# Side-chain replacements in an antibody Fv modelled against a YueH-like protein

The target was a YueH-like protein from Anoxybacillus: MSKMKIRKTCIHQDSTQQNVYIYENKKEQYIVVAIPYLEWSMHVTYDDFTHIESRLQQSLANVLDEQYVRPLAMKLAQWMREM

The starting antibody Fv was: VH: EVQLVESGGGLVKPGGSLRLSCAASGFTFSNYFMHWVRQTPEKRLEWVATILSVTGTAYFPDSVKGRFTISRDNAKNSLYLQMNSLRAEDTAVYYCARQIIDPDTFLTSALDVWGQGTTVTVSS VL: DIVMTQTPLSLSVTPGQPASISCKSSQRLDDEDGPSQLNWYLQKPGQSPQLLIYYGSKRASGVPDRFSGSGSGTDFTLKISRVEAEDVGVYYCMQSFMYPDTFGGGTKVEIK

Structure prediction before any mutation:
Amino acid sequence: MSKMKIRKTCIHQDSTQQNVYIYENKKEQYIVVAIPYLEWSMHVTYDDFTHIESRLQQSLANVLDEQYVRPLAMKLAQWMREM
Amino acid sequence: EVQLVESGGGLVKPGGSLRLSCAASGFTFSNYFMHWVRQTPEKRLEWVATILSVTGTAYFPDSVKGRFTISRDNAKNSLYLQMNSLRAEDTAVYYCARQIIDPDTFLTSALDVWGQGTTVTVSS
Amino acid sequence: DIVMTQTPLSLSVTPGQPASISCKSSQRLDDEDGPSQLNWYLQKPGQSPQLLIYYGSKRASGVPDRFSGSGSGTDFTLKISRVEAEDVGVYYCMQSFMYPDTFGGGTKVEIK
């Protein structure tokens, strides 16, 4: 079965809240997380969850200043585990 | 027994280079984020570098960015810090540290294992 | 950068008495409803630092229950309910919420 949730968070310290889209396909065993404000998305298989923080930080570093990478990565990882 | 052992410290002149090593044992090194933290003569602790486990992505404070690089060799259970263009203010005891893996969350950057430290002195 | 301010600079404690150390950050160390990314370390004389508390309040493995952490947002406290001789050393807080990670200046605890 598939499921989508929309979450909101501030990306930068002074920014407005932004939409975060999280789609899970249980049949195909993957999650897609997308943040349109950053023009960023990531496809994650269940096997990749073991190292999700490392993968999120590597990918987000391409679209964010370093200081914001770890807080957002931690929040996304939390939400992905809650699916 | 989990252990981290630093080596490679010494006396170096300003502008010089030094490479620190950290030998890890007693745990699956490749799974852990690793860090360097230094302690100044005034006993202040200062984060120096982080290297992620799988991706090898590295982070540094502005005070060392561009001068220091961090690397790991998972086959040898070893962590390295290459320090270039050394300055007097880089004088410190340098610790290798392991980031905890919390089985409940995995969402913390606390440092649960520290080595004994290796001393770097930058002086004319 | 997040500035971490520890008080007091030093404590002189009679054995068996409580001790309390404050750590204040210049910014919040959490992301709304997540745990605080605040850690406490003890450096005993002649030793490297050791982890005591992470997540603001979670004791690391092997740490006695006389150590407790509390607080949220920007204000954090480490308490030692009954100070023992082996608790002597310098206590540091550290935030690991945003790069660069930063430490407090330390609080020296001594037995009198």
């Amino acid at each position: 079965m598939s499921k989508m949730k929309i979450r909101k968070t501030c990306i930068h310290q002074d920014s407005t809240q932004q939409n975060v889209y999280i789609y899970e396909n249980k049949k195909e065993q993957y999650i897609v997380v997308a943040i349109p404000y950053l023009e960023w998305s990531m496809h994650v298989t269940y096997d990749d969850f073991t190292h999700i923080e490392s993968r999120l930080q590597q990918s987000l570093a391409n679209v964010l200043d370093e200081q914001y990478v770890r807080p957002l990565a931690m929040k996304l990882a939390q939400w992905m585990r809650e699916m | 027994e989990v252990q981290l052992v630093e080596s490679g410290g010494g006396l170096v002149k300003p502008g010089g280079s030094l490479r620190l090593s950290c030998a890890a044992s007693g745990f699956t090194f490749s799974n852990y984020f690793m860090h360097w933290v230094r302690q100044t003569p005034e006993k202040r602790l200062e984060w120096v570098a982080t290297i992620l486990s799988v991706t090898g992505t590295a982070y540094f404070p502005d005070s060392v960015k561009g001068r220091f690089t961090i690397s790991r060799d998972n086959a040898k259970n070893s962590l390295y810090l290459q320090m270039n263009s050394l300055r007097a203010e880089d004088t410190a005891v340098y610790y290798c540290a392991r980031q905890i893996i919390d089985p409940d969350t995995f969402l913390t950057s606390a440092l649960d294992v520290w080595g004994q430290g290796t001393t770097v002195t930058v002086s004319s | 950068d997040i500035v971490m301010t520890q008080t007091p600079l030093s404590l002189s404690v009679t054995p068996g008495q409580p001790a309390s150390i404050s750590c204040k950050s210049s910014q919040r160390l959490d992301d709304e409803d997540g745990p605080s990314q605040l850690n406490w370390y003890l450096q005993k004389p002649g030793q490297s630092p050791q982890l005591l508390i992470y997540y603001g309040s979670k004791r690391a493995s092997g740490v006695p229950d006389r150590f407790s952490g509390s607080g949220s947002g920007t204000d954090f406290t480490l308490k030692i309910s009954r100070v023992e001789a082996e608790d002597v050393g310098v206590y540091y807080c550290m935030q690991s919420f945003m790069y660069p990670d930063t430490f407090g200046g330390g609080t020296k605890v001594e037995i009198k």

The site was mainly helical. VH faced the target from His51 to Gln58 and reached Gln78 and Arg81, while VL lay chiefly along Glu66 to Lys75. Antibody residues are marked VH or VL and numbered sequentially along each chain; unmarked residues belong to the target. All structures and binding outcomes were computed, and none was measured. The starting design served as the first running best.

## 1. VL Glu32Asp/Met98Gln

VL Glu32 had no steady target contact, whereas VL Met98 lay against Tyr68 and Pro71. The predicted change in binding was a large decrease. No reliable complex was obtained, so the contacts offered no explanation, and the starting design was retained.

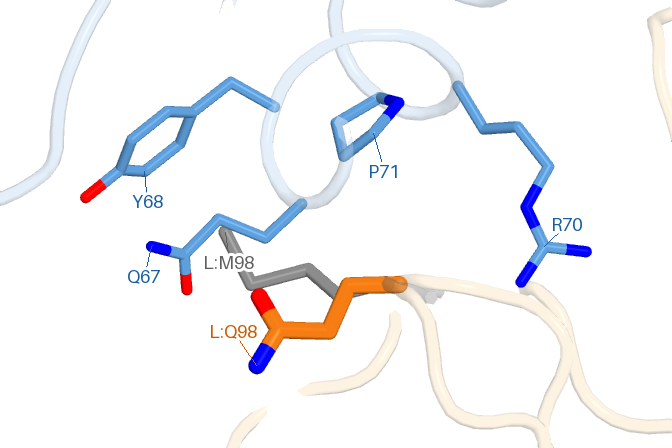
VL Met98Gln is shown with the old side chain gray, the new one orange, and target Gln67, Tyr68, Arg70 and Pro71 blue. In every panel, a dashed line is a polar contact in that particular model; a bond that most other predictions lack is treated as absent in the text.

## 2. VH Ser53Asp/Thr108Met

VH Ser53 only grazed His51 and Ser54, and VH Thr108 lacked a steady partner. When these replacements entered the running best, predicted binding improved, and both were carried forward. VH Asp53 hydrogen-bonded to His51 and Ser54, while VH Met108 met Glu53 through packing and a backbone hydrogen bond. The carboxylate probably reached the two donors better than the shorter serine had.

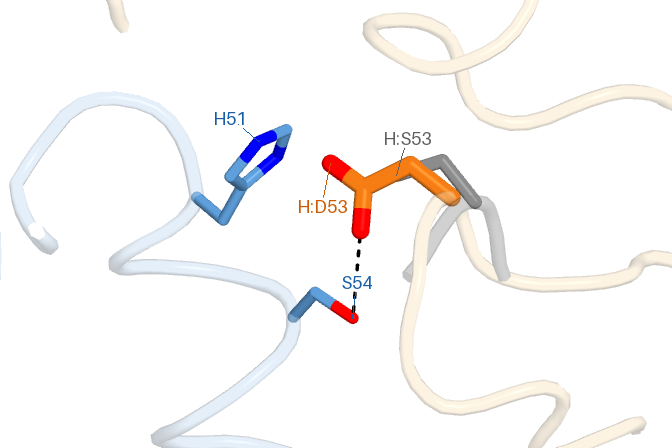
VH Ser53Asp is shown with target His51 and Ser54.

## 3. VL Phe97Asp/Tyr99Trp

VL Phe97 rested on Pro71 and made a backbone hydrogen bond with Arg70; VL Tyr99 hydrogen-bonded to Gln57 and lay against Glu66 and Arg70. This pair hurt predicted binding severely and was discarded. The candidate could not be placed confidently, although lost proline packing or crowding by the larger indole were plausible causes.

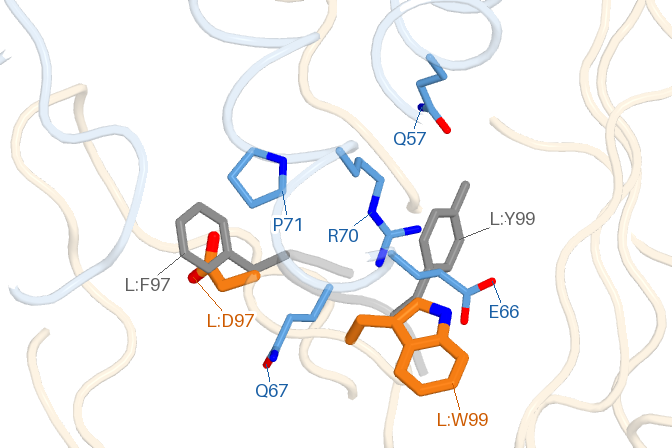
VL Phe97Asp/Tyr99Trp is laid onto the earlier design's pose beside target Gln57, Glu66, Arg70 and Pro71.

## 4. VH Phe106Lys/VL Met98Gln

VH Phe106 packed against Arg81, and VL Met98 against Tyr68 and Pro71, with backbone hydrogen bonds to Arg81 and Arg70 respectively. The computed verdict was improvement, and this candidate became the running best. VH Lys106 kept only the packing. VL Gln98 exchanged Tyr68 for Gln67, and VL Gln27 gained a hydrogen bond to Gln13. Polar side chains may have suited these surroundings, and candidate 1's decline now seemed attributable to VL Asp32 or to that particular combination.

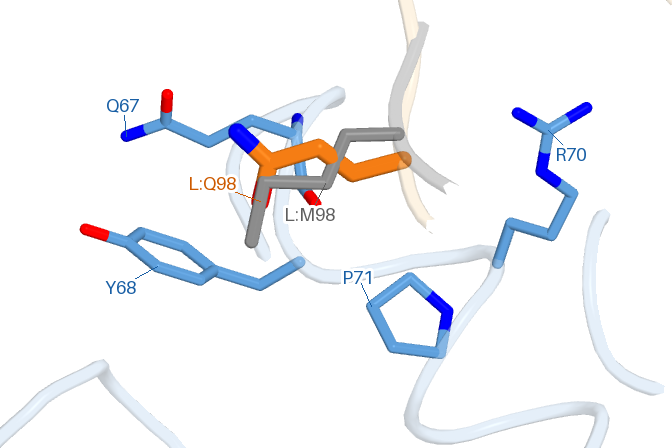
VL Met98Gln is shown with target Gln67, Tyr68, Arg70 and Pro71.

## 5. VL Phe97Met/Tyr99Glu

VL Phe97 covered Pro71, while VL Tyr99 hydrogen-bonded to Gln57 and leaned on Arg70. The mutant was expected to bind far less avidly than the running best and was set aside. No dependable arrangement emerged, but removing both rings probably cost packing that flexible side chains could not supply.

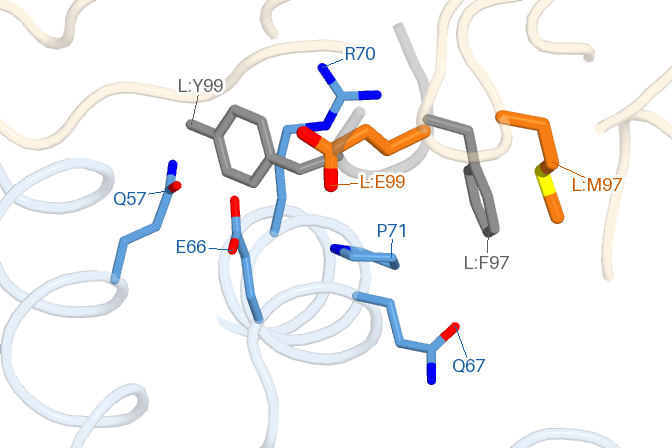
VL Phe97Met/Tyr99Glu is shown with target Gln57, Glu66, Arg70 and Pro71.

## 6. VH Asp53Ser/Met108Tyr

VH Asp53 hydrogen-bonded to His51 and Ser54, and VH Met108 engaged Glu53. In essence, these replacements reduced predicted binding, and neither was kept. VH Tyr108 preserved the Glu53 contacts, but VH Ser53 made only a backbone hydrogen bond with Ser54, and VH Leu107 shifted from Gln78 to Glu53. Losing His51 was a likely cause.

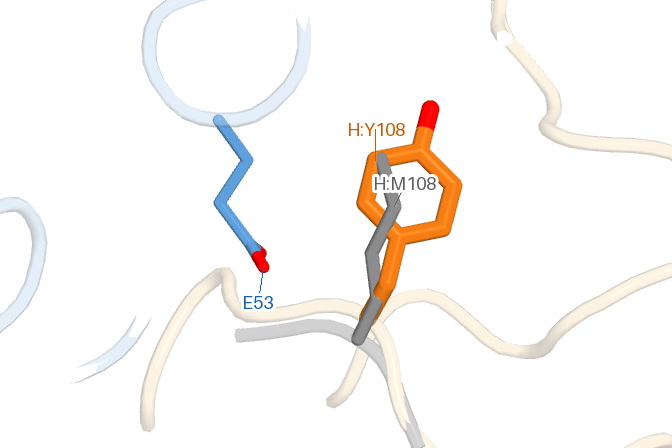
VH Met108Tyr is shown with target Glu53.

## 7. VH Leu107Glu/VL Tyr99Leu

VH Leu107 rested on Gln78, and VL Tyr99 spanned Gln57 and Arg70. The computed change in binding was a steep decrease, so the running best stood. VH Glu107 scarcely reached Gln78, while VL Leu99 packed against Glu66 and Arg70 without bonding to Gln57. Contacts with Glu53, Met74 and Lys75 were lost elsewhere, suggesting a wider loosening.

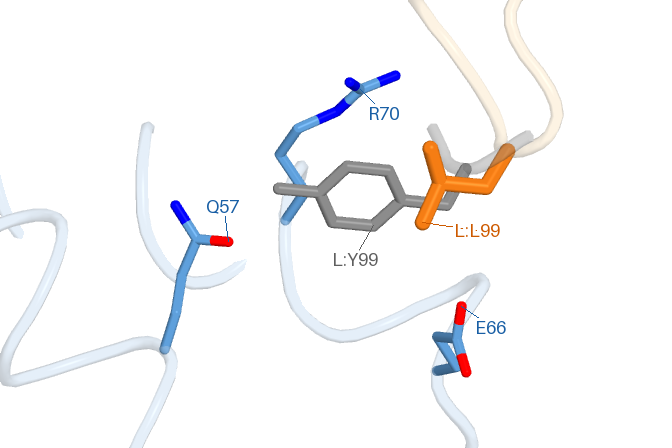
VL Tyr99Leu is shown with target Gln57, Glu66 and Arg70.

## 8. VL Glu32Thr/Ser96Thr

VL Glu32 now hydrogen-bonded to Thr9, and VL Ser96 made a backbone hydrogen bond with Arg70. When the threonines were introduced, predicted binding held steady, and they were not adopted. The Thr9 bond disappeared and was apparently dispensable. The Arg70 bond persisted, as a backbone interaction often can.

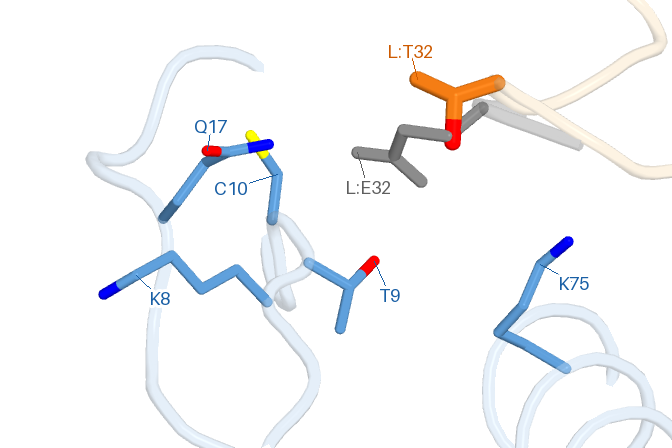
VL Glu32Thr is shown with target Lys8, Thr9, Gln17 and Lys75.

## 9. VL Gly34Thr/Tyr99Ile

VL Gly34 brushed Lys75 and Gln78, while VL Tyr99 held Gln57 and Arg70. This pair hurt modelled binding and was dropped. Both new side chains made only marginal contact, VL Asp33 lost its salt bridge to Lys75, and VL Gln98 released Arg70 and Pro71. Isoleucine probably lacked the necessary reach, and it offered Gln57 no hydroxyl.

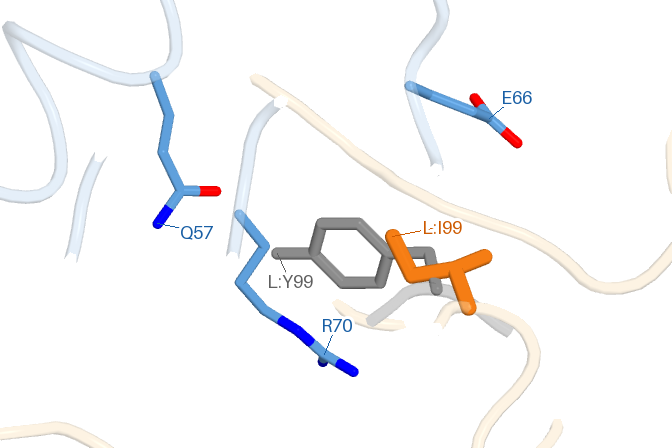
VL Tyr99Ile is shown with target Gln57, Glu66 and Arg70.

## 10. VH Met108Thr/VL Gly34Leu

VH Met108 had packing and a backbone hydrogen bond with Glu53, whereas VL Gly34 hardly met Lys75 and Gln78. The predicted verdict was improvement, giving a new running best. The restored VH Thr108 added a second hydrogen bond to Glu53, and VL Leu34 settled against Pro71, Met74 and Lys75. VL Asp33 traded its salt bridge for packing against Lys75 and Trp79. Either the hydroxyl or the added nonpolar contact could have outweighed packing lost by VH Leu107 and VL Gln98.

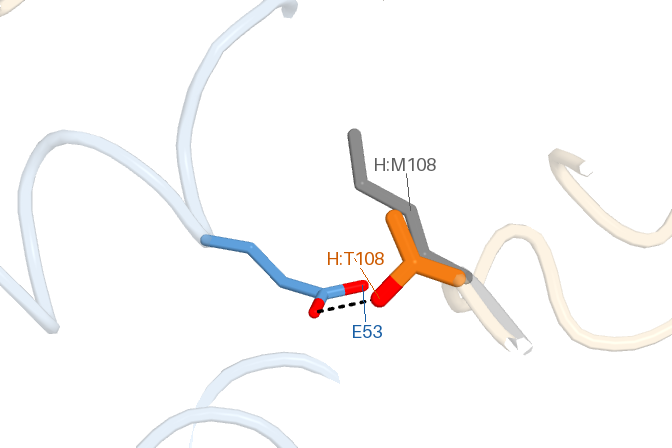
VH Met108Thr is shown with target Glu53.

## 11. VH Asp53Gly/Lys106Arg

VH Asp53 bonded to His51 and Ser54, and VH Lys106 lay along Arg81. The mutant was expected to bind less avidly and was not retained. VH Gly53 lost both hydrogen bonds, VH Arg106 brought positive charge close to Arg81, and VH Thr108 left Glu53. As in candidate 6, removing the aspartate probably mattered, although repulsion may have contributed.

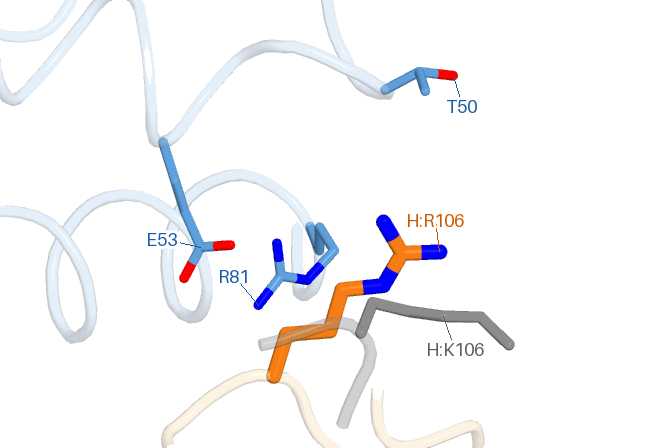
VH Lys106Arg is shown with target Thr50, Glu53 and Arg81.

## 12. VH Asn31Asp/VL Leu29Val

VH Asn31 skimmed Thr50 and His51, and VL Leu29 had no stable target contact. The replacements essentially left predicted binding as it was, and the running best remained. VH Asp31 only grazed His51 and VL Val29 gained no partner, consistent with peripheral roles.

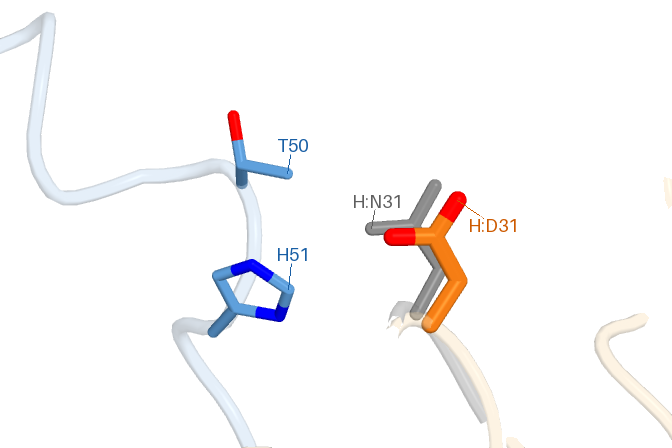
VH Asn31Asp is shown with target Thr50 and His51.

## 13. VH Leu52Thr/VL Gln37Trp

VH Leu52 packed against Ser54 and Gln57, and VL Gln37 against Met74. The modelled change in binding was a large decrease, and the candidate was discarded. VH Thr52 no longer reached Gln57, VL Trp37 still touched Met74, and VH Thr108 lost Glu53 altogether. Either the shortened side chain or the bulky indole may have unsettled the fit.

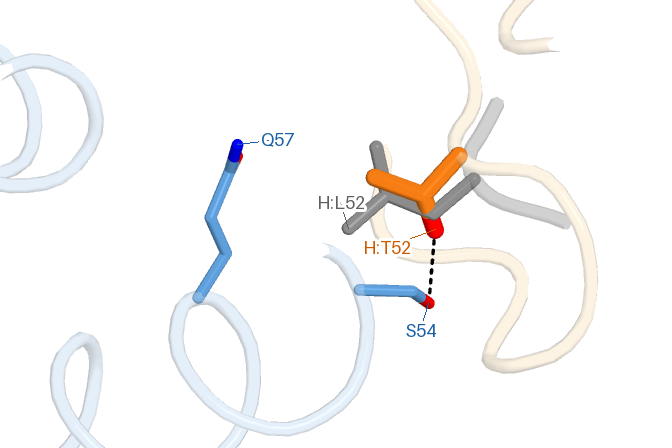
VH Leu52Thr is shown with target Ser54 and Gln57.

## 14. VL Ser96Leu/Gln98Met

Both original residues made backbone hydrogen bonds with Arg70, and VL Gln98 also touched Gln67. When the pair was introduced, computed binding held steady, leaving the running best in place. VL Leu96 kept its bond, while VL Met98 lost its own but packed against Gln13, Gln67, Tyr68 and Pro71. Both positions appeared tolerant of different side chains.

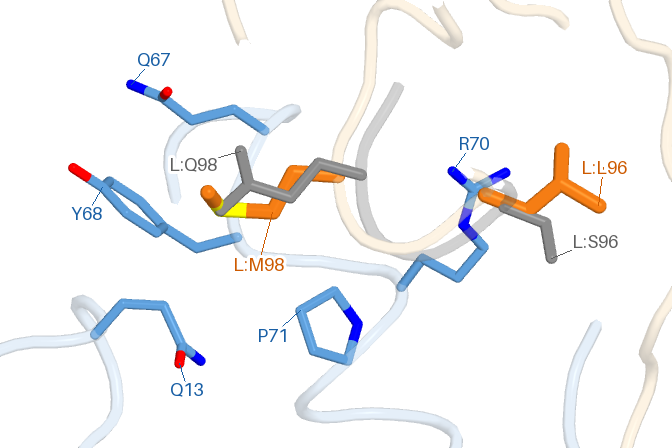
VL Ser96Leu/Gln98Met is shown with target Gln13, Gln67, Tyr68, Arg70 and Pro71.

## 15. VH Phe33Gly/Thr108Ile

VH Phe33 covered Glu53 and Ser54, and VH Thr108 hydrogen-bonded to Glu53. These replacements hurt predicted binding and were rejected. VH Gly33 made no steady contact, and VH Ile108 retained the packing and backbone bond but not the side-chain bond. The missing ring, the missing hydroxyl or both were probably responsible.

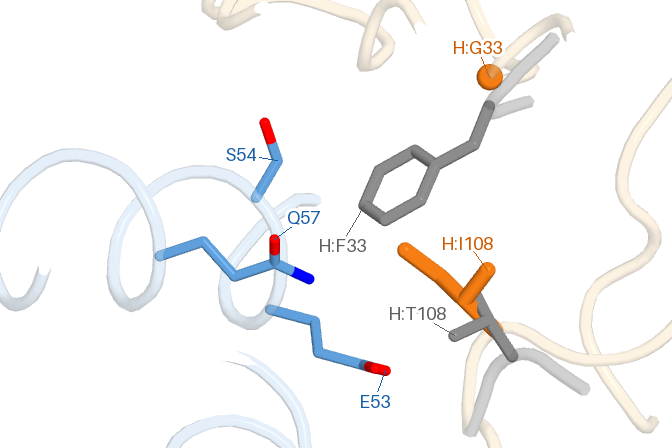
VH Phe33Gly/Thr108Ile is shown with target Glu53, Ser54 and Gln57.

## 16. VH Asn31Asp/Lys106Arg

VH Asn31 lightly touched Thr50 and His51, while VH Lys106 rested on Arg81. The computed verdict was no change, and neither replacement was kept. VH Asp31 remained marginal, and VH Arg106 packed against Arg81 with a backbone hydrogen bond. This tolerance of arginine pointed to VH Asp53Gly as the likelier liability in candidate 11.

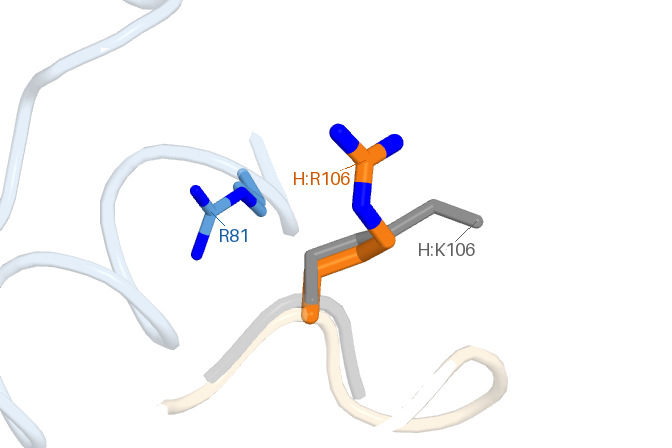
VH Lys106Arg is shown with target Arg81.

## 17. VH Thr108Asn/VL Asp31Phe

VH Thr108 hydrogen-bonded to Glu53, and VL Asp31 formed a salt bridge with Lys75. The mutant was expected to bind about as well as the running best, which was retained. VH Asn108, also a hydrogen-bond donor, preserved the Glu53 contacts. VL Phe31 packed against Cys10, Gln13, Pro71 and Lys75, perhaps offsetting the loss of the salt bridge and of the contacts made by VL Asp33.

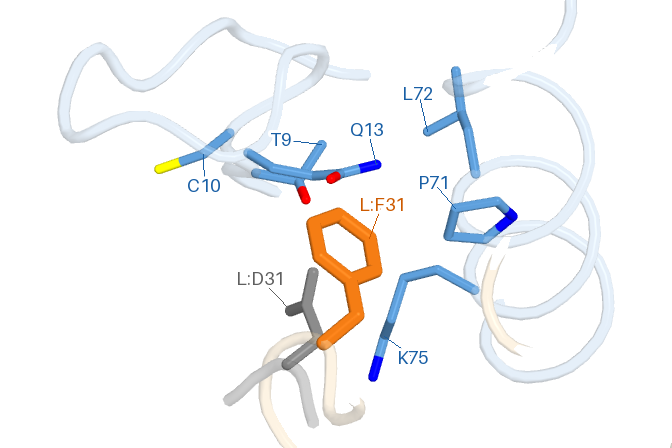
VL Asp31Phe is shown with target Cys10, Gln13, Pro71 and Lys75.

## 18. VH Asn31Tyr/VL Phe97Tyr

VH Asn31 just reached Thr50 and His51, and VL Phe97 lay on Pro71. In effect, the tyrosines left predicted binding unchanged, and they were not carried forward. VH Tyr31 packed against Thr50 and His51 without evident benefit. VL Tyr97 kept the Pro71 contact, presumably because the ring was conserved.

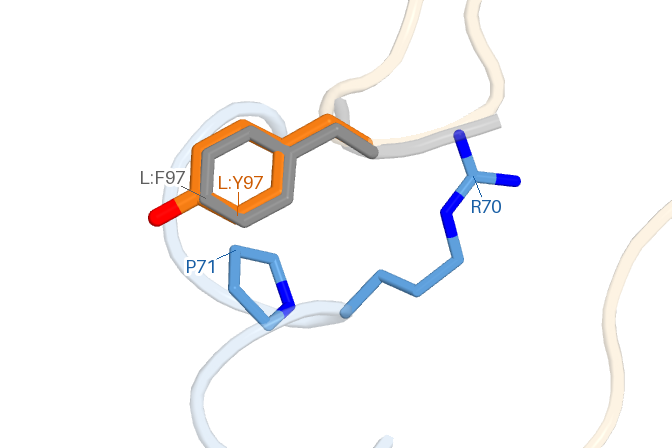
VL Phe97Tyr is shown with target Arg70 and Pro71.

## The final design and the preferences of the site

Candidate 10 was the overall best: VH: EVQLVESGGGLVKPGGSLRLSCAASGFTFSNYFMHWVRQTPEKRLEWVATILDVTGTAYFPDSVKGRFTISRDNAKNSLYLQMNSLRAEDTAVYYCARQIIDPDTKLTSALDVWGQGTTVTVSS VL: DIVMTQTPLSLSVTPGQPASISCKSSQRLDDEDLPSQLNWYLQKPGQSPQLLIYYGSKRASGVPDRFSGSGSGTDFTLKISRVEAEDVGVYYCMQSFQYPDTFGGGTKVEIK

It differed from the start by VH Ser53Asp/Phe106Lys and VL Gly34Leu/Met98Gln. Its predicted binding was far better, and its interface was modelled with confidence.

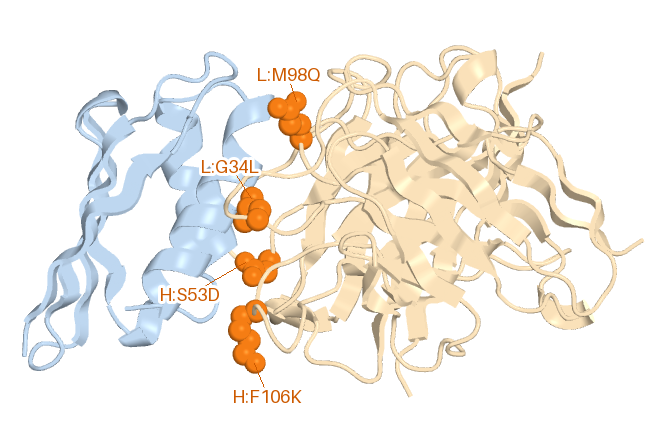
The final complex is shown with the target pale blue, the binder pale orange and the side chains that differ from the start as orange spheres.

Because replacements came in pairs, the preferences of single positions remained inferences. On VH, the predictions favored a hydrogen-bond acceptor, VH Asp53, facing His51 and Ser54, and a small donor, VH Thr108 or VH Asn108, facing Glu53. Large nonpolar side chains at VH Phe33, VH Leu52 and VH Leu107 supplied the accompanying packing. Lysine and arginine served similarly at VH position 106.

On VL, the predictions favored keeping VL Tyr99, whose hydroxyl and ring suited Gln57 and Arg70; every candidate that replaced it fared worse. They also favored an aromatic ring at VL position 97 over Pro71, and VL Leu34 against Pro71, Met74 and Lys75. Arg70 was further held by backbone hydrogen bonds and a salt bridge from VL Asp101, which was never varied.

The changes to avoid, according to the predictions, were shortening VH Phe33, VH Leu52 or VH Asp53 and removing the rings at VL positions 97 and 99. VL Asp32, VL Trp37 and VH Glu107 were also suspect, and extra contact at VH position 31 brought no evident advantage.